# A minibinder against the lysine N-acyltransferase MbtK

The surface this binder covered on MbtK, a lysine N-acyltransferase from Actinomycetes, comprised a glutamate-rich helical region, neighbouring loops and a nonpolar patch where a strand runs into a loop. All structures and binding outcomes described here were computed, not measured.

Target sequence: MTSTGITLEPLDVEAHVGRLHAWVTHPGSVYWEMPEASVEEVAQEYTQMRDNPHHHAWLGRVDGEPAFLAETYDPAHSLLAGTPELREGDLGMHVLVAPTDQPVPGFTRRVFRAVMEHCFADPAVRRVVVDPDVRNDKIKVLNAQAGFEVERAITLPAKTAALSFCTREAFLASPLVRPEEGA

Starting binder, 63 residues: MEITKEQREIFEEDLEKVVKAYKEAEGDVDISTEEGKEKILKMARKILTRDGYQLFKVLIKQL

Structure prediction before any mutation:
Amino acid sequence: MTSTGITLEPLDVEAHVGRLHAWVTHPGSVYWEMPEASVEEVAQEYTQMRDNPHHHAWLGRVDGEPAFLAETYDPAHSLLAGTPELREGDLGMHVLVAPTDQPVPGFTRRVFRAVMEHCFADPAVRRVVVDPDVRNDKIKVLNAQAGFEVERAITLPAKTAALSFCTREAFLASPLVRPEEGA
Amino acid sequence: MEITKEQREIFEEDLEKVVKAYKEAEGDVDISTEEGKEKILKMARKILTRDGYQLFKVLIKQL
């Protein structure tokens, strides 16, 4: 069980700020919520995250080339704090795949699988938590394929989010890990 | 919008941080006024994370 050719490394903000700015302000990245960010605002965001022990940003590489950004965080130290469904062992996750005019079939599924494997590499992680905008129909399909189940809608300052959880067991049994068996 | 105790605590910590940053850069500000809140909101956009700013924007209007 490996996502061959895909790696995640701690984000070096200074090395990648220009690339990140291009990614987060791209029209296809509307649900990342930084469409009008300046380069300086992008640098500030990820520098603060680097300095926060409860949030981590990761640069993803496919065959050595930067291709996605992942964020992992403790949901008890985030906008989700106080949500009654949270449990010990929950890890929040966001992923942004670099926008492209030349999509490769299955690329986003490979990346998402690698990010989930990264989250579950820590044995203390029992569930991954996501809170996508309820209007984001594409991510709902991908989340279901990874083994996420929607708990409920919650209201956050900038969105109504589909609070969703995925256990390690649900991920390993999911179509994302076993793509021909569930079809 | 219903704000959790934990979200309010995040805002209160951020408000202290933002007001301090504003005073160091621009001088005194009176956050009891609408003009003061707007000045503080602009500073918040510069120094908070995107999630922190969105929460701040909601809660500063409730002061």

At the start, the binder's N-terminus and first helix met the target around Leu79, Ala81 and Pro157. Its second helix reached target Glu41, Gln44 and Gln48, while its third ran from the acidic pair Glu45 and Glu71 to Pro157. Each round mutated the incumbent, the best design so far, and was judged against it.

## Round 1: E6F+D51W

E6F+D51W reduced predicted binding. Binder Glu6, in the first helix, had rested against target Ala81 and Gly82, and Asp51, in the third, against Leu79. Replacing Asp51 removed a negative charge near target Glu33, but the variant had no reliable pose, and neither aromatic residue could be blamed alone.

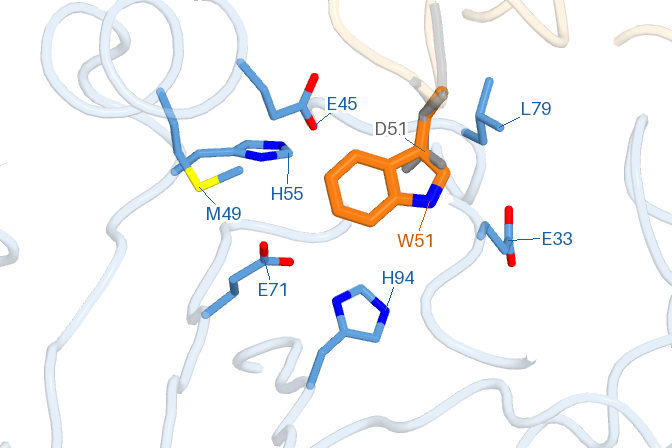
D51W near target Glu33 and Leu79, with the old side chain gray, the new one orange and target residues blue. Throughout, dashed lines are the polar contacts of just the one model drawn; the discussion ignores those that don't recur across predictions.

## Round 2: E6D+T49R

Predicted binding also fell with E6D+T49R. The pair shortened binder Glu6 and put a long, charged side chain in place of loop residue Thr49, which had lain against target Gln48. Either might have spoiled a close fit, but the placement was too uncertain to tell.

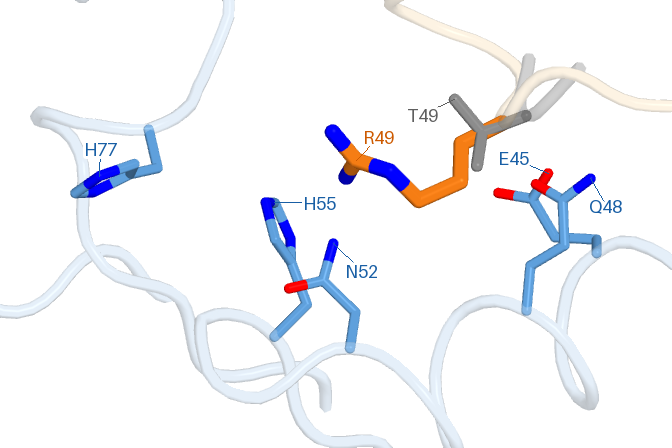
T49R with target Glu45, Gln48 and His77.

## Round 3: I47N+R50E

I47N+R50E sharply reduced predicted binding. Binder Ile47, in the second helix, had hydrogen-bonded through its backbone to target Gln44 and Gln48. Binder Arg50, in the third, had formed salt bridges with target Glu45 and Glu71, hydrogen-bonded to the Trp32 backbone and contacted Met34. No dependable pose emerged. Repulsion between the new glutamate and the target's acids was a plausible cause, although Asn47 may have contributed.

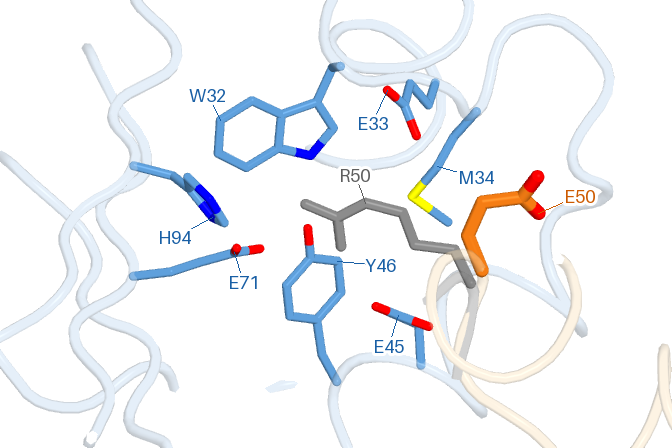
R50E, laid onto the earlier pose, with target Trp32, Glu45 and Glu71.

## Round 4: L48N+Q54R

A large drop in predicted binding followed L48N+Q54R. Binder Leu48, in the loop before the third helix, had only grazed target Glu45 and Gln48, while binder Gln54 had sat against Ala158. The pair removed a hydrophobic side chain and added charge beside a nonpolar patch. The variant could not be placed reliably, leaving the cause open.

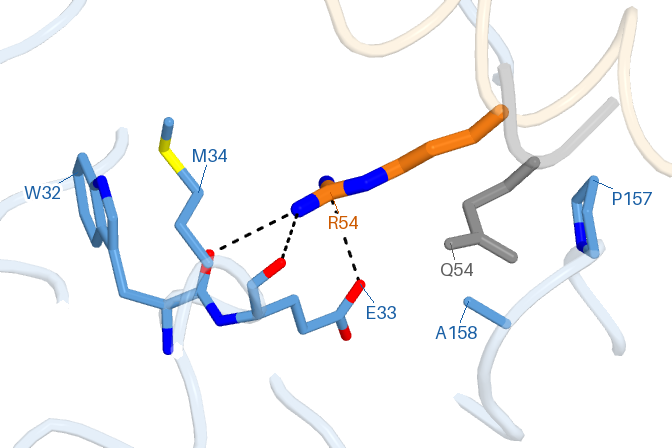
Q54R with target Trp32, Pro157 and Ala158.

## Round 5: L48F+R50Y

With L48F+R50Y, predicted binding was again greatly reduced. Phenylalanine enlarged binder position 48, and tyrosine could not reproduce Arg50's salt bridges to target Glu45 and Glu71. The rings may have fitted poorly, but no trustworthy pose was available to show it.

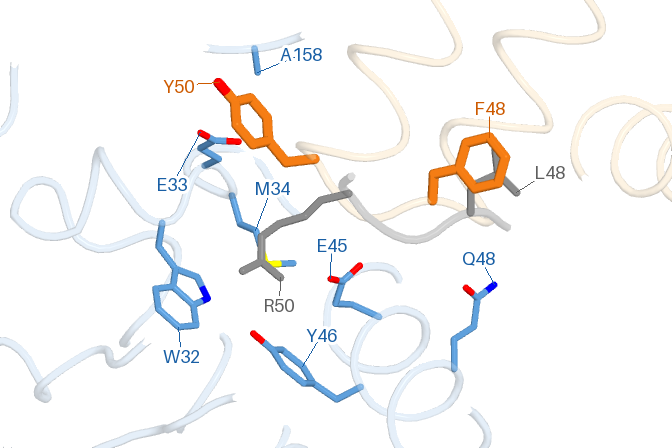
R50Y and L48F, laid onto the earlier pose, with target Trp32, Glu45 and Gln48.

## Round 6: I47V

I47V left predicted binding unchanged. Binder Val47 kept the hydrogen bonds to target Gln44 and Gln48. These came from its main chain, which probably explained why losing a methyl group mattered little.

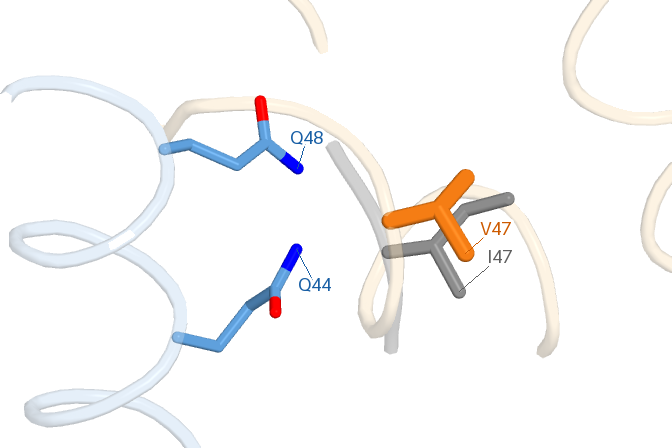
I47V with target Gln44 and Gln48.

## Round 7: R45K

R45K made no appreciable difference to predicted binding. Binder Arg45, in the second helix, had formed a salt bridge with target Glu41, which lysine only brushed. That bridge appeared dispensable, at least while the positive charge remained.

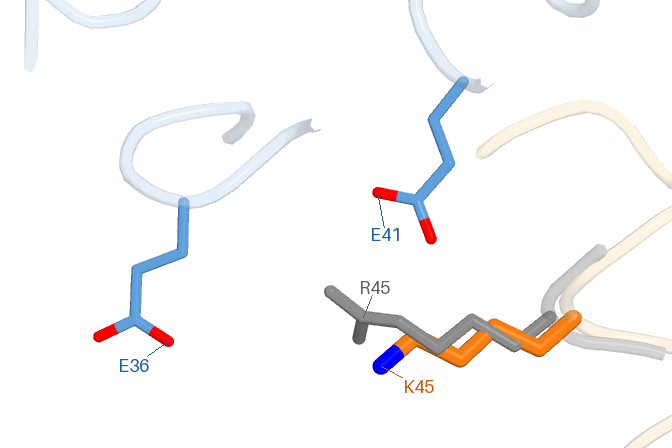
R45K with target Glu36 and Glu41.

## Round 8: E6K

E6K reduced predicted binding. Binder Lys6 still lay against target Ala81 but lost glutamate's contact with Gly82. Together with the earlier pairs containing Phe6 and Asp6, this suggested that glutamate's particular shape and charge suited the position.

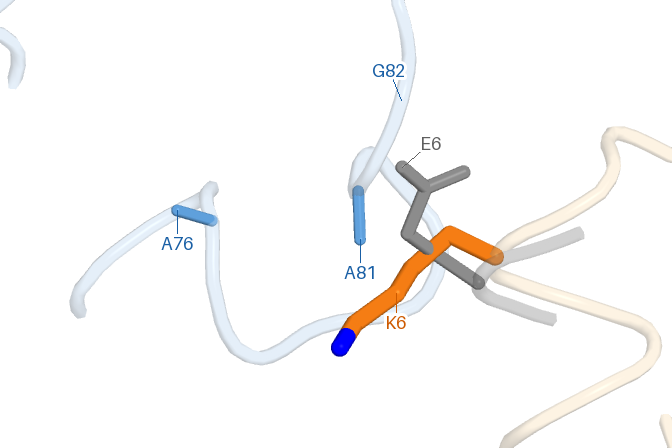
E6K with target Ala76, Ala81 and Gly82.

## Round 9: Q7M+R50H

Predicted binding held level with Q7M+R50H. Binder Met7 gave up glutamine's hydrogen bond to the target Leu79 backbone for glancing contacts with Leu79 and the Thr155 to Pro157 stretch. Binder His50 lost arginine's salt bridges but hydrogen-bonded to the target Glu33 backbone, keeping the Met34 contact and its own backbone bond to Glu45.

Elsewhere, binder Thr4 lost a hydrogen bond to target Ala81, and Asp51 no longer sat close to the like-charged Glu33. Gains and losses may have cancelled, but arginine was evidently replaceable in this combination.

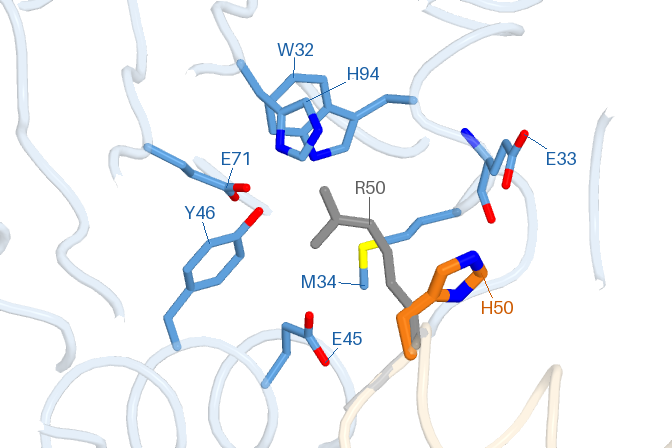
R50H with target Trp32, Glu33, Met34 and Glu45.

## Round 10: I47V+L59I

I47V+L59I improved predicted binding and became the incumbent. Binder Val47 kept its backbone bond to target Gln48 and lost the one to Gln44. Position 59, in the third helix, made no lasting target contact before or after. Since I47V alone had been neutral, the gain pointed to L59I or the combination, though the contacts did not explain it.

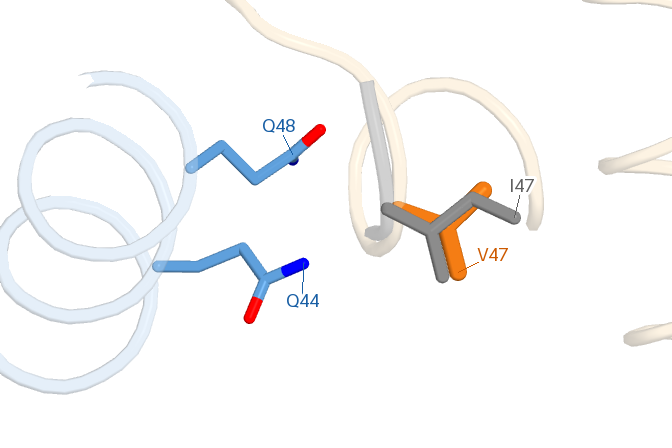
I47V with target Gln44 and Gln48.

## Round 11: V18G

V18G improved predicted binding further and was carried forward. Neither valine nor glycine at this first-helix position steadily touched the target. However, binder Ile10 now met target His77, and Phe11 met Ser78 and Leu79. Binder Val47 and Thr49 lost their contacts with target Gln48, and Arg50 lost its packing against Glu45. Glycine usually destabilizes a helix, but here removing the side chain may have let the helix settle against the target loop.

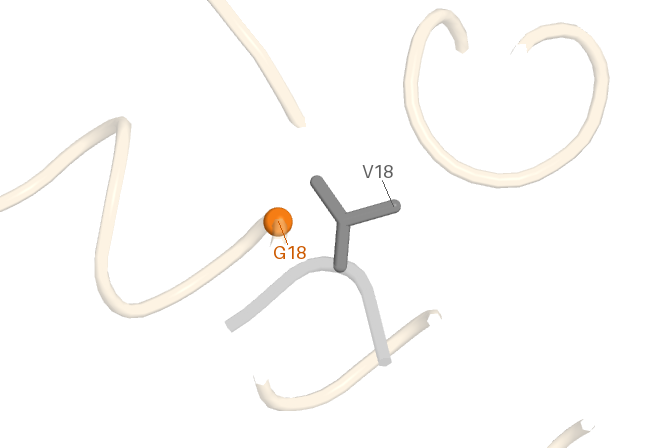
V18G, with the old binder laid onto the new pose and no target residue close enough to draw.

## Round 12: R45K

On the new incumbent, R45K again left predicted binding unchanged. Binder Lys45 lost the salt bridge to target Glu41 and just reached Gln44, while Thr49 and Arg50 regained their packing against target Gln48 and Glu45, respectively. The mutation was not kept.

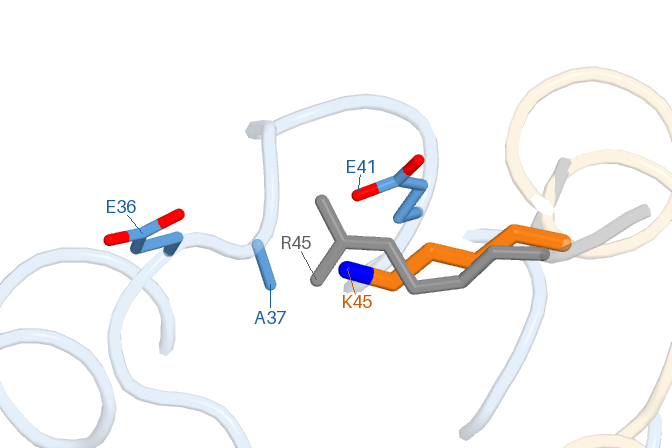
R45K with target Glu36, Ala37 and Glu41.

## Round 13: I10L

Predicted binding declined with I10L. Binder position 10 rested against target His77 in both designs, so no lost contact accounted for the result. Isoleucine's branch near the backbone may simply have fitted better.

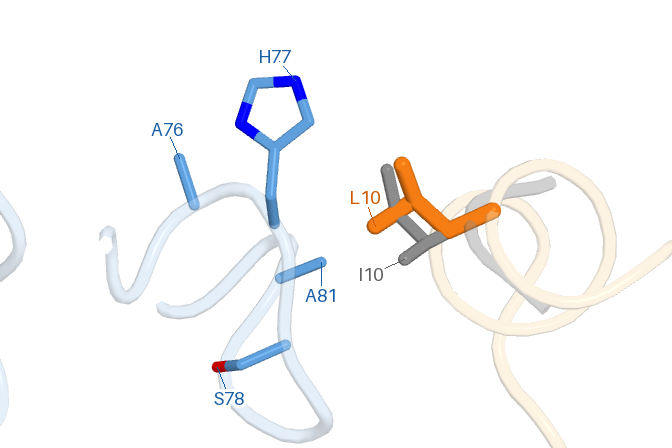
I10L with target Ala76, His77 and Ser78.

## Round 14: D14N+S32T

D14N+S32T reduced predicted binding severely. Neither binder Asp14, in the first helix, nor Ser32, in a loop, had been in steady contact with the target. Both mutations were conservative, yet the variant had no reliable pose, and the loss went unexplained.

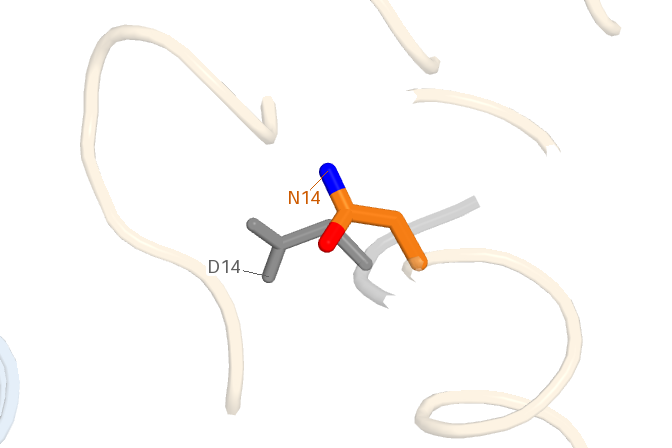
D14N, with no target residue close enough to draw.

## Round 15: K17T

K17T caused a steep fall in predicted binding. Binder position 17 made no sustained target contact as either residue, but Ile10 and Phe11 lost their hold on target His77, Ser78 and Leu79. New contacts from binder Thr4 to target Ala81 and Gly82, and from Val47 to Gln48, did not compensate. Threonine favors helices less than lysine does and may have disturbed the first helix's seating.

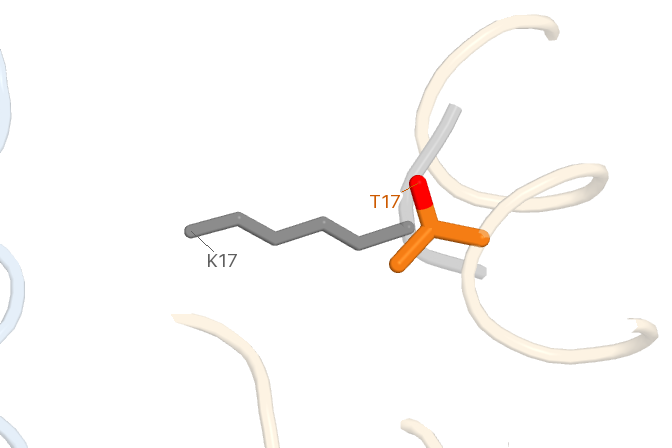
K17T, with the old binder laid onto the new pose and no target residue close enough to draw.

## Round 16: D14Q

D14Q improved predicted binding and replaced the incumbent. Where aspartate had made no steady contact, binder Gln14 hydrogen-bonded to target Gln48. Binder Lys17 did likewise, and Val47 and Thr49 recovered their contacts with that glutamine, although Arg50 lost a hydrogen bond to target Tyr46. The longer side chain probably supplied reach that both aspartate and asparagine lacked.

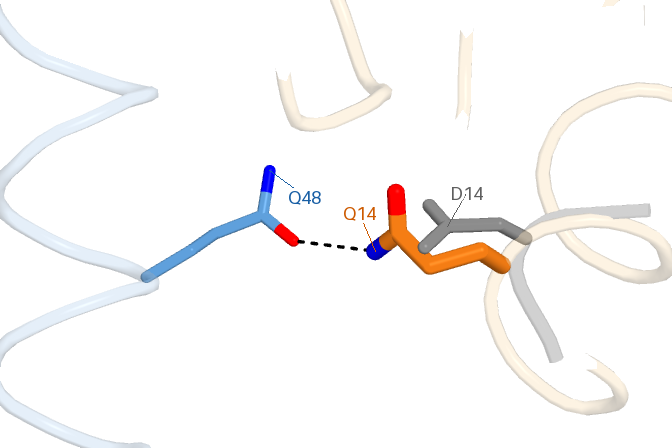
D14Q with target Gln48.

## Round 17: L48N

L48N on its own greatly reduced predicted binding. Binder Leu48 had hydrogen-bonded through its backbone to target Gln44, whereas Asn48 only skimmed Gln48. Because a side-chain change removed a main-chain bond, leucine probably helped hold the loop in shape. This also fitted the earlier losses with Asn48 and Phe48 in pairs.

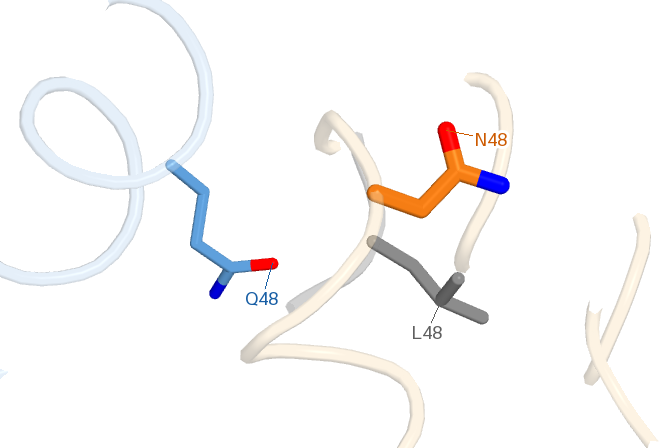
L48N beside target Gln48, with the old binder laid onto the new pose.

## Round 18: R50A

Predicted binding dropped sharply with R50A. Binder Arg50's salt bridges to target Glu45 and Glu71 and its contacts with Trp32 and Met34 gave way to faint contact with Glu45 and His55. The pose shifted, and binder Leu48 lost its bond to target Gln44. Given the tolerated histidine, this site seemed to need a suitably shaped hydrogen-bond donor, with salt bridges being one way to secure it.

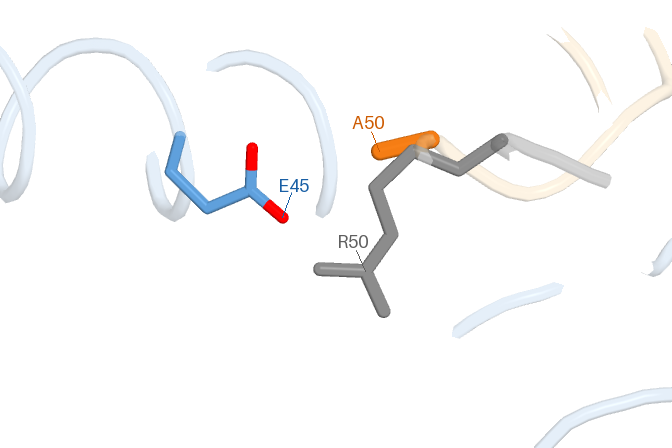
R50A beside target Glu45, with the old binder laid onto the new pose.

## What the predictions favor on MbtK

The best design carried D14Q+V18G+I47V+L59I. Its predicted binding was greatly improved over the start, and its interface was modelled with confidence.

Final binder: MEITKEQREIFEEQLEKGVKAYKEAEGDVDISTEEGKEKILKMARKVLTRDGYQLFKVIIKQL

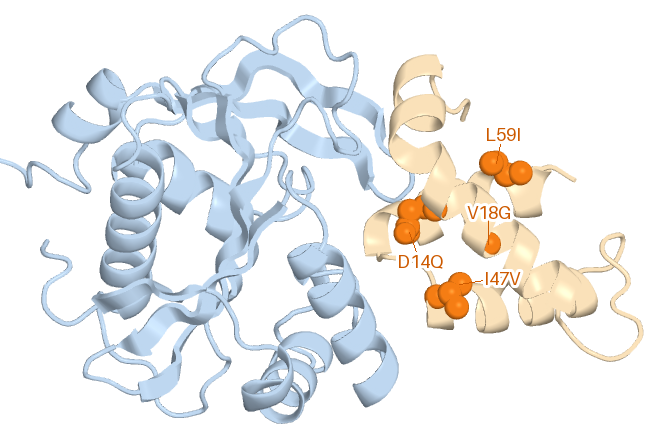
The final complex, with the target pale blue, the binder pale orange and side chains that differ from the start as orange spheres.

The predictions favored arginine at binder position 50, facing target Glu45, Glu71 and the Trp32 backbone, with histidine tolerated alongside Q7M. Around target Gln44 and Gln48, they favored the long polar side chains of binder Gln14 and Lys17, plus backbone bonds from Val47 and Leu48. Along the target loop from His77 to Gly82, they favored hydrophobic Ile10 and Phe11, with glutamate at binder position 6 and glycine at 18. Binder Met1, Leu55 and Val58 provided nonpolar cover for target Pro157, though they were never varied, and position 45 accepted either arginine or lysine.

The mutations to avoid were E6K, I10L, K17T, L48N and R50A, each of which reduced predicted binding alone. Glutamate and tyrosine at binder position 50 were also suspect, though tested only in pairs. Positions without direct target contact deserved care too, since V18G and K17T each rearranged the modelled interface.